A glutamate projects from a helix of UbiE, the ubiquinone/menaquinone biosynthesis C-methyltransferase of Bacteroidales, and meets the CDR2 loop of the starting nanobody. Every structure and binding outcome here comes from computation, not experiment.

Target sequence: MNTENKLIVDFDFQLVINFFAGISSQGPGGEKETLRALSFLDNTSSKIKIADLGCGTGKQTEIIASNIDCEITAVDIAPKMIEGLNKRIKKKNLTNKVKGLVASMCELPFKKNEFDVIWAEGSIYHIGFEKGLKEWKQYLKPNGYMAITECCWLSNQRPKDSSFITENVSEIDMISTKLKIIEDCGYKPIAHFILPEYTWIENYYSIAKPRLQPFLQENNYSLAAKDFVERMEQEIEYYQTNKEYFGYVFFIFKNI

Starting nanobody: QVQLQESGGGLVQAGGSLRLSCTTSGRIYTGSIISWFRQAPGEEREFVGAITGSGKYTDYADSVKGRFTISRDNAKNTFYLQMNSLKTEDTAVYYCAAFVRLWENFFRGEVYWGQGTQVTVSS

Computed backbone of the complex, before any changes:
């Protein structure tokens, strides 16, 4: 009996989590970019409360906690991501500043006006850009900040196979459209900037790619693992070919 | 958004051959796994075989290995199950299914099913 093929119908969320929990980065990003986003906040002169939503193993969480006086509640739906976060935080002696929480960003156990800052690097798409901005607003203090990365078109130019990415990233849109949504949801835009290509290639793909072959072996070359590897390889190739047309954009905006 | 439609079922004598087709409406990307399942009356749905998006990897249930072959024609958005040396035990409704994993929903894929086509193998 081939139990792996029976599981294709009931796809195991844990297969993907096991892959990403085993590497140091779960998506495009960089220390310089996180620090730059922090520099736009004018409320960091005293201790602030931060929610880091979809934190993964907490690379950005560590950077934030190391650079400002804060309390961070770092949230991920996957227990293995929070385990990785806790190991990172303990190793860096940040346990007095960072608390991991296993929860869905769609059902957060927060009080109204609890946080000075809500942070989401490469994760808001799990709830939806507009939906997240509307639902998370209640947890953010008046004059508090959001710092979010989101996949955007970088200009009016499109790749020849643009339908491929719009079907894979359903909310991809222009920076101007995302800014309009931010304003319509009751926020004041403060800054935005494009993440450079090294945040994809050096900080994500170069880390993920060496993991692909061991991942196949660990999963006994199952069809599900092979499919995952093919999808990762397809994503990497598409980015390399089309990186001039799209990327992540950091948006920093204020609750009003 | 993806719809699958099987065709090519029918009545065939034991030892014969039959070729099933699965045609899609909507887009099925080269990264989608296409699987065939079957279900006899009163039984659970049983895995038959699968092919990866690239077509490079296939897998088959032991009961059909060596007799059944899965292939795909991405230009036609059509997938095939070639069934040879059919046995009465192969009588079932055959379903194609697509497992689709999107970049933004990479942690969780979606499964789409066809409506099924009857294969009856007489002795």
């Amino acid at each position: 009996m081939n139990t792996e093929n029976k599981l294709i119908v009931d796809f195991d969320f844990q297969l993907v989590i096991n892959f990403f929990a085993g590497i140091s980065s779960q998506g495009p990003g960089g220390e310089k970019e996180t620090l730059r986003a922090l520099s736009f906040l004018d409320n960091t002169s005293s201790k602030i409360k931060i929610a880091d939503l979809g934190c993964g193993t907490g690379k950005q969480t560590e950077i934030i906690a190391s650079n400002i006086d804060c309390e961070i509640t770092a949230v991920d739906i996957a227990p293995k991501m929070i385990e990785g976060l806790n190991k990172r935080i303990k190793k860096k002696n940040l346990t007095n500043k960072v608390k991991g929480l296993v929860a869905s960003m769609c059902e957060l156990p927060f009080k109204k006006n609890e946080f000075d800052v809500i942070w989401a690097e490469g994760s808001i798409y799990h709830i939806g850009f507009e939906k997240g901005l509307k639902e998370w607003k209640q947890y953010l203090k008046p004059n508090g900040y959001m710092a979010i990365t989101e996949c955007c078109w970088l200009s009016n130019q499109r790749p020849k196979d643009s339908s491929f990415i719009t079907e894979n990233v359903s909310e991809i849109d222009m920076i101007s459209t995302k800014l309009k949504i931010i304003e319509d949801c009751g926020y004041k835009p403060i800054a935005h900037f494009i993440l450079p290509e090294y945040t994809w290639i050096e900080n994500y793909y170069s880390i993920a790619k060496p993991r692909l072959q061991p991942f196949l072996q660990e999963n006994n070359y199952s069809l599900a693992a092979k499919d995952f590897v093919e999808r990762m390889e397809q994503e990497i190739e598409y980015y390399q070919t089309n990186k001039e047309y799209f990327g992540y954009v950091f948006f920093i905006f204020k609750n009003i | 958004q993806v719809q699958l439609q099987e065709s090519g079922g029918g009545l065939v004598q034991a030892g014969g051959s039959l070729r099933l087709s699965c045609t899609t409406s909507g887009r099925i990307y080269t990264g989608s796994i296409i699987s065939w399942f079957r279900q006899a009356p009163g039984e659970e749905r049983e895995f038959v075989g699968a092919i990866t998006g690239s077509g490079k990897y296939t897998d088959y249930a032991d009961s059909v290995k060596g007799r059944f072959t899965i292939s795909r024609d991405n230009a036609k958005n059509t997938f095939y199950l070639q069934m040879n040396s059919l046995k009465t035990e192969d009588t079932a409704v055959y379903y194609c299914a697509a497992f689709v994993r999107l970049w933004e929903n990479f942690f969780r894929g979606e499964v789409y099913w066809g409506q099924g086509t009857q294969v009856t193998v007489s002795s």

Numbering is sequential along each chain, with no antibody scheme, which makes that glutamate Glu230. All mutations are in the binder.

## Design 1: position 57

Tyrosine 57 to serine replaces a CDR2 ring lying against target Lys226 and Glu230. Relative to the start, this makes a far better predicted binder, which becomes the current lead.

Ser57 still touches Lys226 and hydrogen-bonds to Glu230, while the backbone of binder Gly53 gains a bond to target Asp227. The smaller residue probably lets the loop settle against the helix.

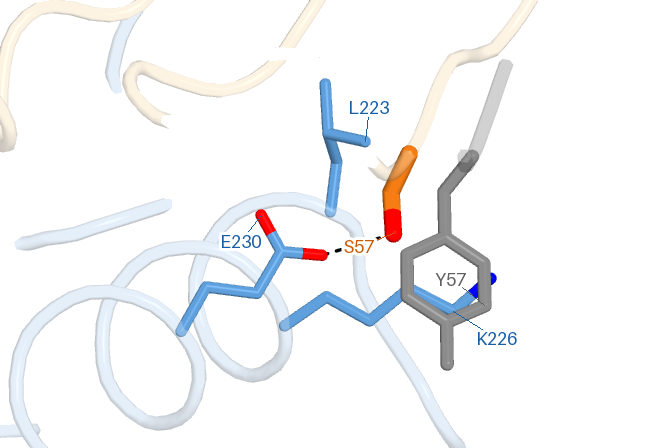
Tyrosine 57 to serine, with the old side chain gray, the new one orange, and target Leu223, Lys226 and Glu230 blue. Throughout, dashed lines are the polar contacts of just the one model drawn; some don't hold up in repeat predictions, and the text doesn't count them.

## Design 2: positions 99, 102 and 106

Phenylalanine 99 to leucine, leucine 102 to threonine and phenylalanine 106 to arginine alter CDR3. The old residues respectively contact target Val9 and Phe11; graze Glu167, Asn168 and Arg231; and rest on Val16 and Phe20. The set is expected to strengthen the complex and is carried forward.

Leu99 keeps Phe11, Thr102 settles against Asn168, and Arg106 keeps Phe20 while hydrogen-bonding to target Tyr204. Better polar pairing may help, but no single mutation can be credited.

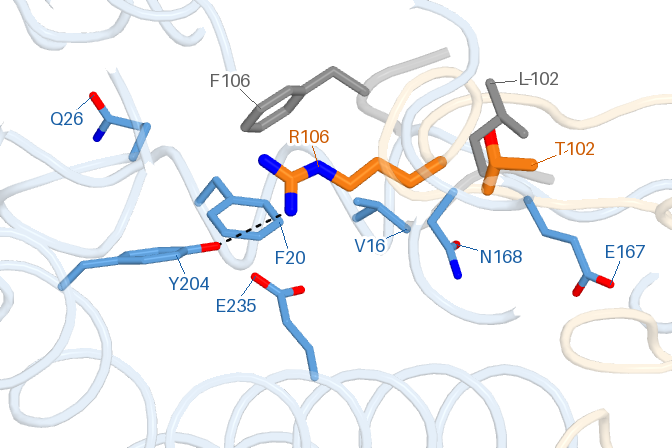
Phenylalanine 106 to arginine and leucine 102 to threonine near target Phe20, Asn168 and Tyr204, with the old binder overlaid on the new pose.

## Design 3: positions 35, 54 and 108

This design combines serine 35 to leucine, serine 54 to histidine and arginine 108 to valine. Ser35 brushes target Ile8, Ser54 hydrogen-bonds to Glu230, and Arg108 skims Phe11 and Phe13. Predicted binding is worse than that of the current lead.

Leu35 and Val108 sit against Ile8 and Phe13, and His54 reaches target Gln234, but binder positions 54 and 57 both stop bonding to Glu230. That loss may outweigh the added packing.

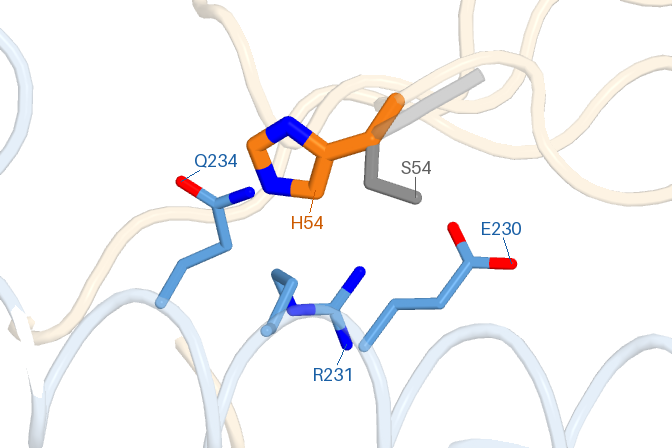
Serine 54 to histidine beside target Glu230, Arg231 and Gln234.

## Design 4: positions 26, 27 and 52

Glycine 26 to asparagine and arginine 27 to tryptophan accompany threonine 52 to isoleucine. Gly26 has no lasting contact and Arg27 grazes target Glu167, while Thr52 nestles among target Leu223, Asp227 and Glu230, hydrogen-bonding to the last. The result is modelled as an equivalent binder, so the current lead stays.

Neither new CDR1 residue engages the target steadily. Ile52 loses the bond but keeps the packing, suggesting that a compact, branched shape suffices.

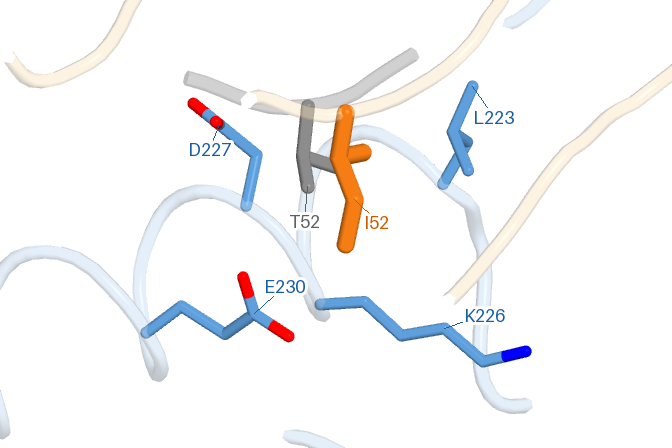
Threonine 52 to isoleucine among target Leu223, Lys226, Asp227 and Glu230.

## Design 5: position 58

Threonine 58 to alanine trims a CDR2 residue in faint contact with target Leu223. It is expected to leave the complex about as stable and is not retained.

Alanine makes the same glancing contact, consistent with a peripheral position, although neighboring binder residues lose some packing.

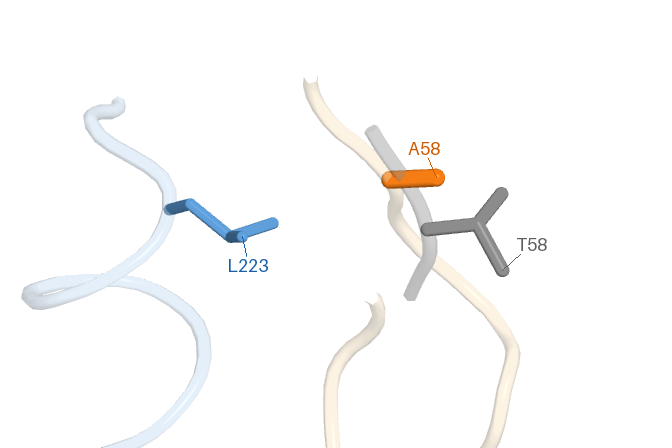
Threonine 58 to alanine next to target Leu223.

## Design 6: positions 33, 57 and 103

Isoleucine 33 to asparagine, serine 57 to histidine and tryptophan 103 to leucine span all three CDRs. Ile33 touches target Asp227, Ser57 bonds to Glu230, and Trp103 fills a target pocket lined by Phe164, Ile165, Asn168, Val169, Glu235 and Phe246. Computed binding is far worse than the current lead's.

The variant cannot be placed reliably, so contacts offer no explanation. An underfilled pocket is plausible, but the other mutations may contribute.

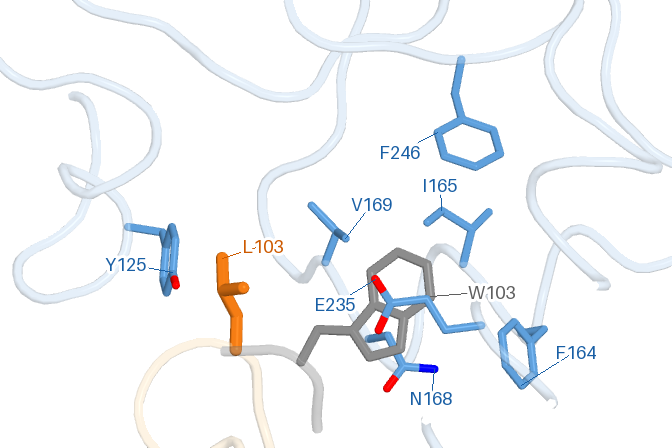
Tryptophan 103 to leucine, overlaid on the earlier pose, among target Phe164, Ile165, Val169 and Phe246.

## Design 7: position 57

Serine 57 to glutamine lengthens the side chain that touches target Lys226 and bonds to Glu230. Relative to the current lead, it makes a poorer predicted binder.

Gln57 bonds to Lys226 instead, binder Thr52 and Ser54 lose packing against Glu230, and Gly53 loses its bond to target Asp227. As with tyrosine, bulk seems to unseat the loop.

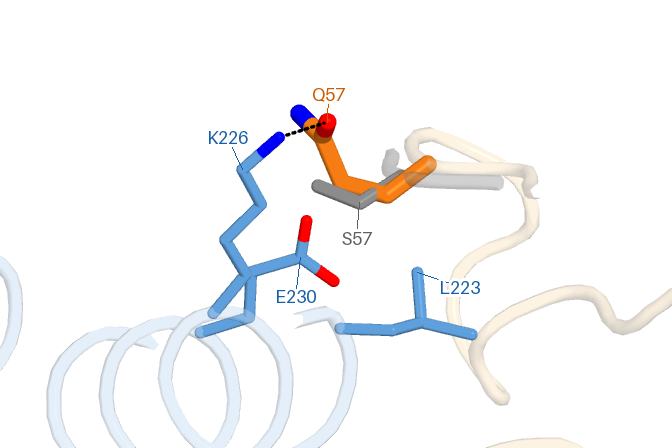
Serine 57 to glutamine near target Leu223, Lys226 and Glu230.

## Design 8: position 52

Threonine 52 to arginine puts a positive charge where threonine meets target Leu223, Asp227 and Glu230. It is expected to weaken the complex greatly.

Arg52 forms a salt bridge with Glu230, but binder Ser54 and Lys56 no longer rest on that glutamate. Charge pairing apparently cannot repay the cost of fitting a long side chain here.

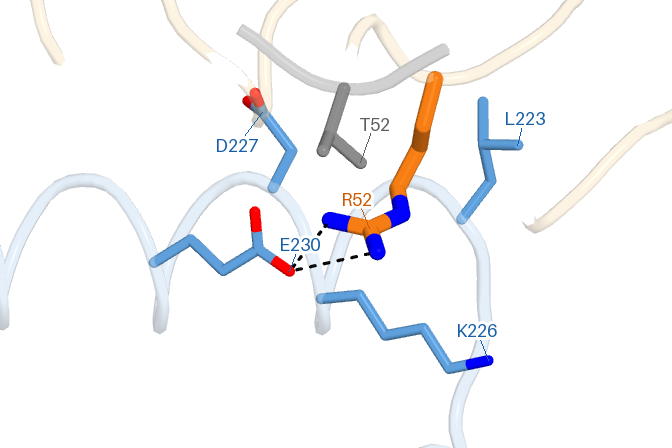
Threonine 52 to arginine with target Leu223, Lys226, Asp227 and Glu230.

## Design 9: position 106

Arginine 106 to methionine replaces a residue that leans on target Phe20 and bonds to Tyr204. Predicted binding is on par with the current lead, which keeps arginine.

Met106 gives up the bond and contacts target Val16 as well as Phe20, perhaps an even trade of polar for hydrophobic contact.

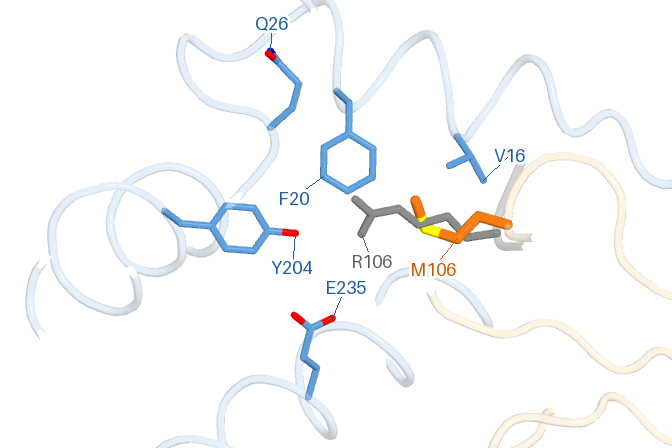
Arginine 106 to methionine near target Val16, Phe20 and Tyr204.

## Design 10: position 101

Arginine 101 to isoleucine changes a CDR3 residue that touches target Phe11, forms a salt bridge with Asp227 and lies near Arg231. The mutation makes a better predicted binder, which becomes the current lead.

Ile101 packs against target Phe11, Phe13 and Arg231 and preserves a backbone bond to Arg231. Binder Leu99 also reaches Phe13. Hydrophobic burial and relief of charge repulsion probably outweigh the lost salt bridge.

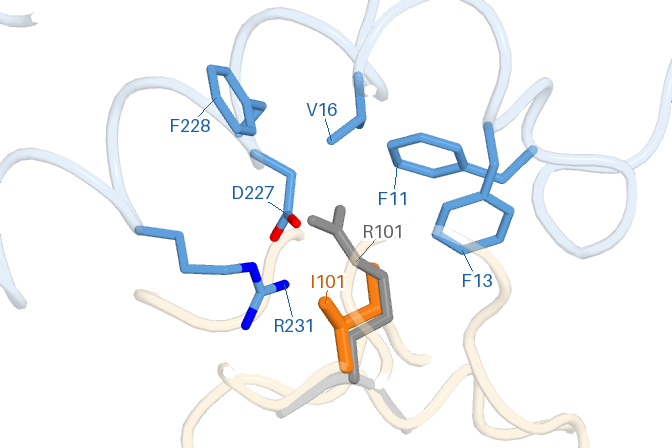
Arginine 101 to isoleucine among target Phe11, Phe13, Asp227 and Arg231.

## Design 11: position 52

Threonine 52 to histidine introduces a ring where threonine contacts target Leu223 and Asp227 and bonds to Glu230. The complex is expected to be much weaker.

His52 bonds to Asp227 and leaves Glu230, while binder Gly53, Lys56 and Ser57 all lose contacts. Like arginine, histidine probably crowds the loop.

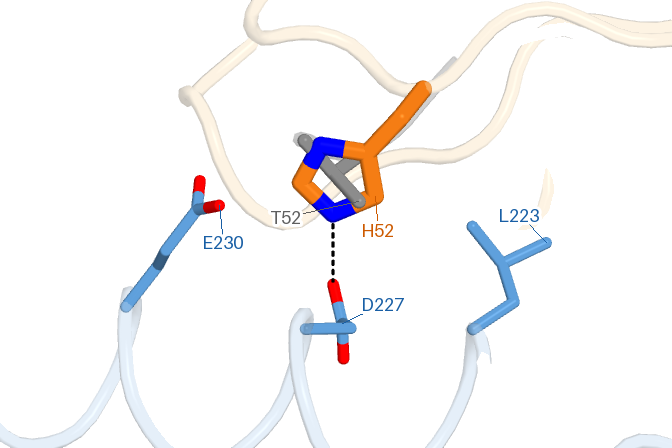
Threonine 52 to histidine beside target Leu223, Asp227 and Glu230.

## Design 12: position 54

Serine 54 to tyrosine enlarges another hydrogen-bond partner of target Glu230. Modelled binding is level with the current lead, so serine stays.

Tyr54 spreads over target Phe164, Glu230, Arg231 and Gln234. Backbone bonds to Glu230 from binder positions 54 and 56 replace those from Ser54 and Ser57, and the gains and losses seem to cancel.

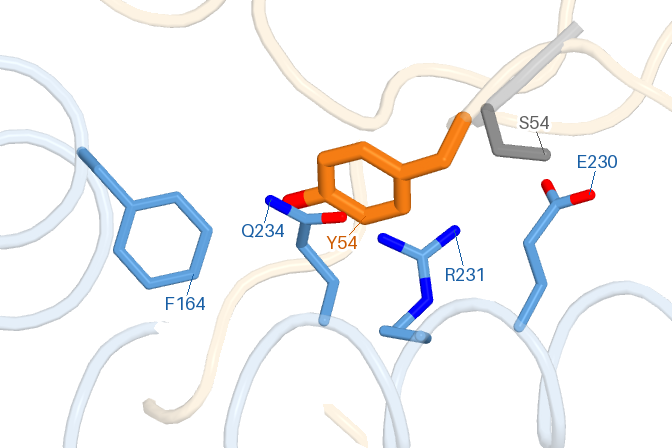
Serine 54 to tyrosine with target Phe164, Glu230, Arg231 and Gln234.

## Design 13: position 31

Glycine 31 to alanine adds a methyl group where the CDR1 backbone bonds to target Arg231. It makes an equivalent predicted binder and is not adopted.

The bond persists, presumably because it needs no particular side chain.

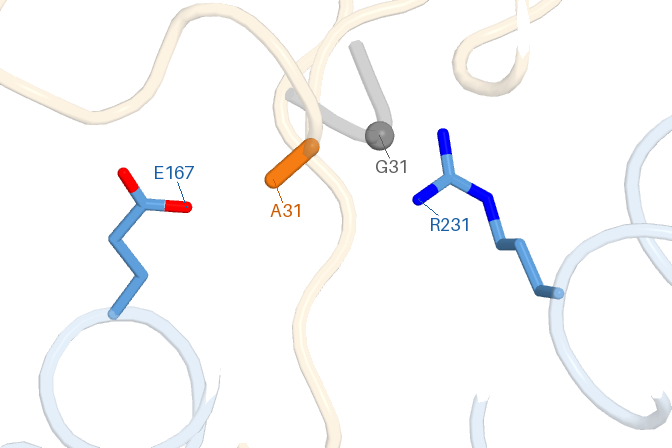
Glycine 31 to alanine near target Glu167 and Arg231.

## Design 14: position 104

Glutamate 104 to aspartate shortens a CDR3 acid that contacts target Tyr125, Asn168 and Val169 and bonds to the side chain and backbone of Ser170. The strength of the complex is expected to stay about the same, and glutamate remains.

Asp104 keeps the Ser170 bonds, and the binder backbone at 103 and 104 pairs with that of Asn168. Either acid appears able to reach.

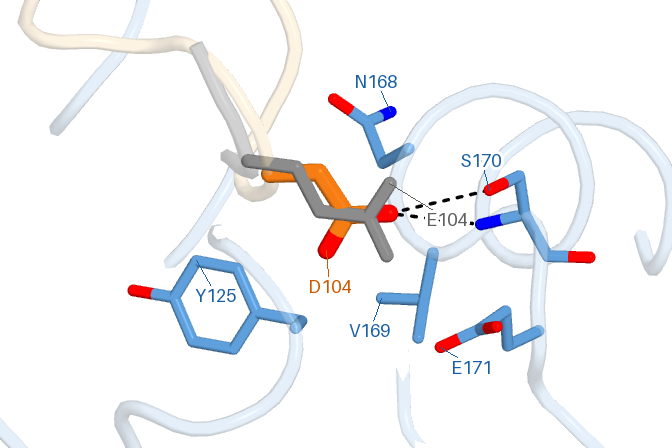
Glutamate 104 to aspartate beside target Tyr125, Asn168, Val169 and Ser170.

## The final lead and what the target favors

Design 10 is the best overall, with far better predicted binding than the start. It carries Ser57, Leu99, Ile101, Thr102 and Arg106.

Final sequence: QVQLQESGGGLVQAGGSLRLSCTTSGRIYTGSIISWFRQAPGEEREFVGAITGSGKSTDYADSVKGRFTISRDNAKNTFYLQMNSLKTEDTAVYYCAALVITWENRFRGEVYWGQGTQVTVSS

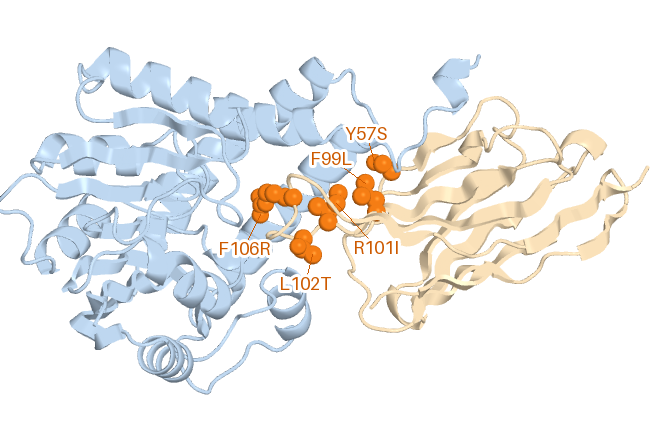
The final complex, with the target pale blue, the binder pale orange and side chains that differ from the start as orange spheres.

The predictions favor a CDR2 seated closely around target Glu230, with a small serine at binder position 57 and a compact, branched threonine or isoleucine at 52. Position 54 has room for serine or tyrosine.

In CDR3, they favor a hydrophobic residue at 101 against target Phe11 and Phe13. They accept either acid at 104 for target Ser170, and arginine or methionine at 106 over Phe20. Binder Trp103 looks worth keeping in its largely hydrophobic pocket, although it is never mutated alone.

They argue against tyrosine or glutamine at 57, arginine at 101 beside target Arg231, and arginine or histidine at 52, even where these offer a hydrogen bond or salt bridge.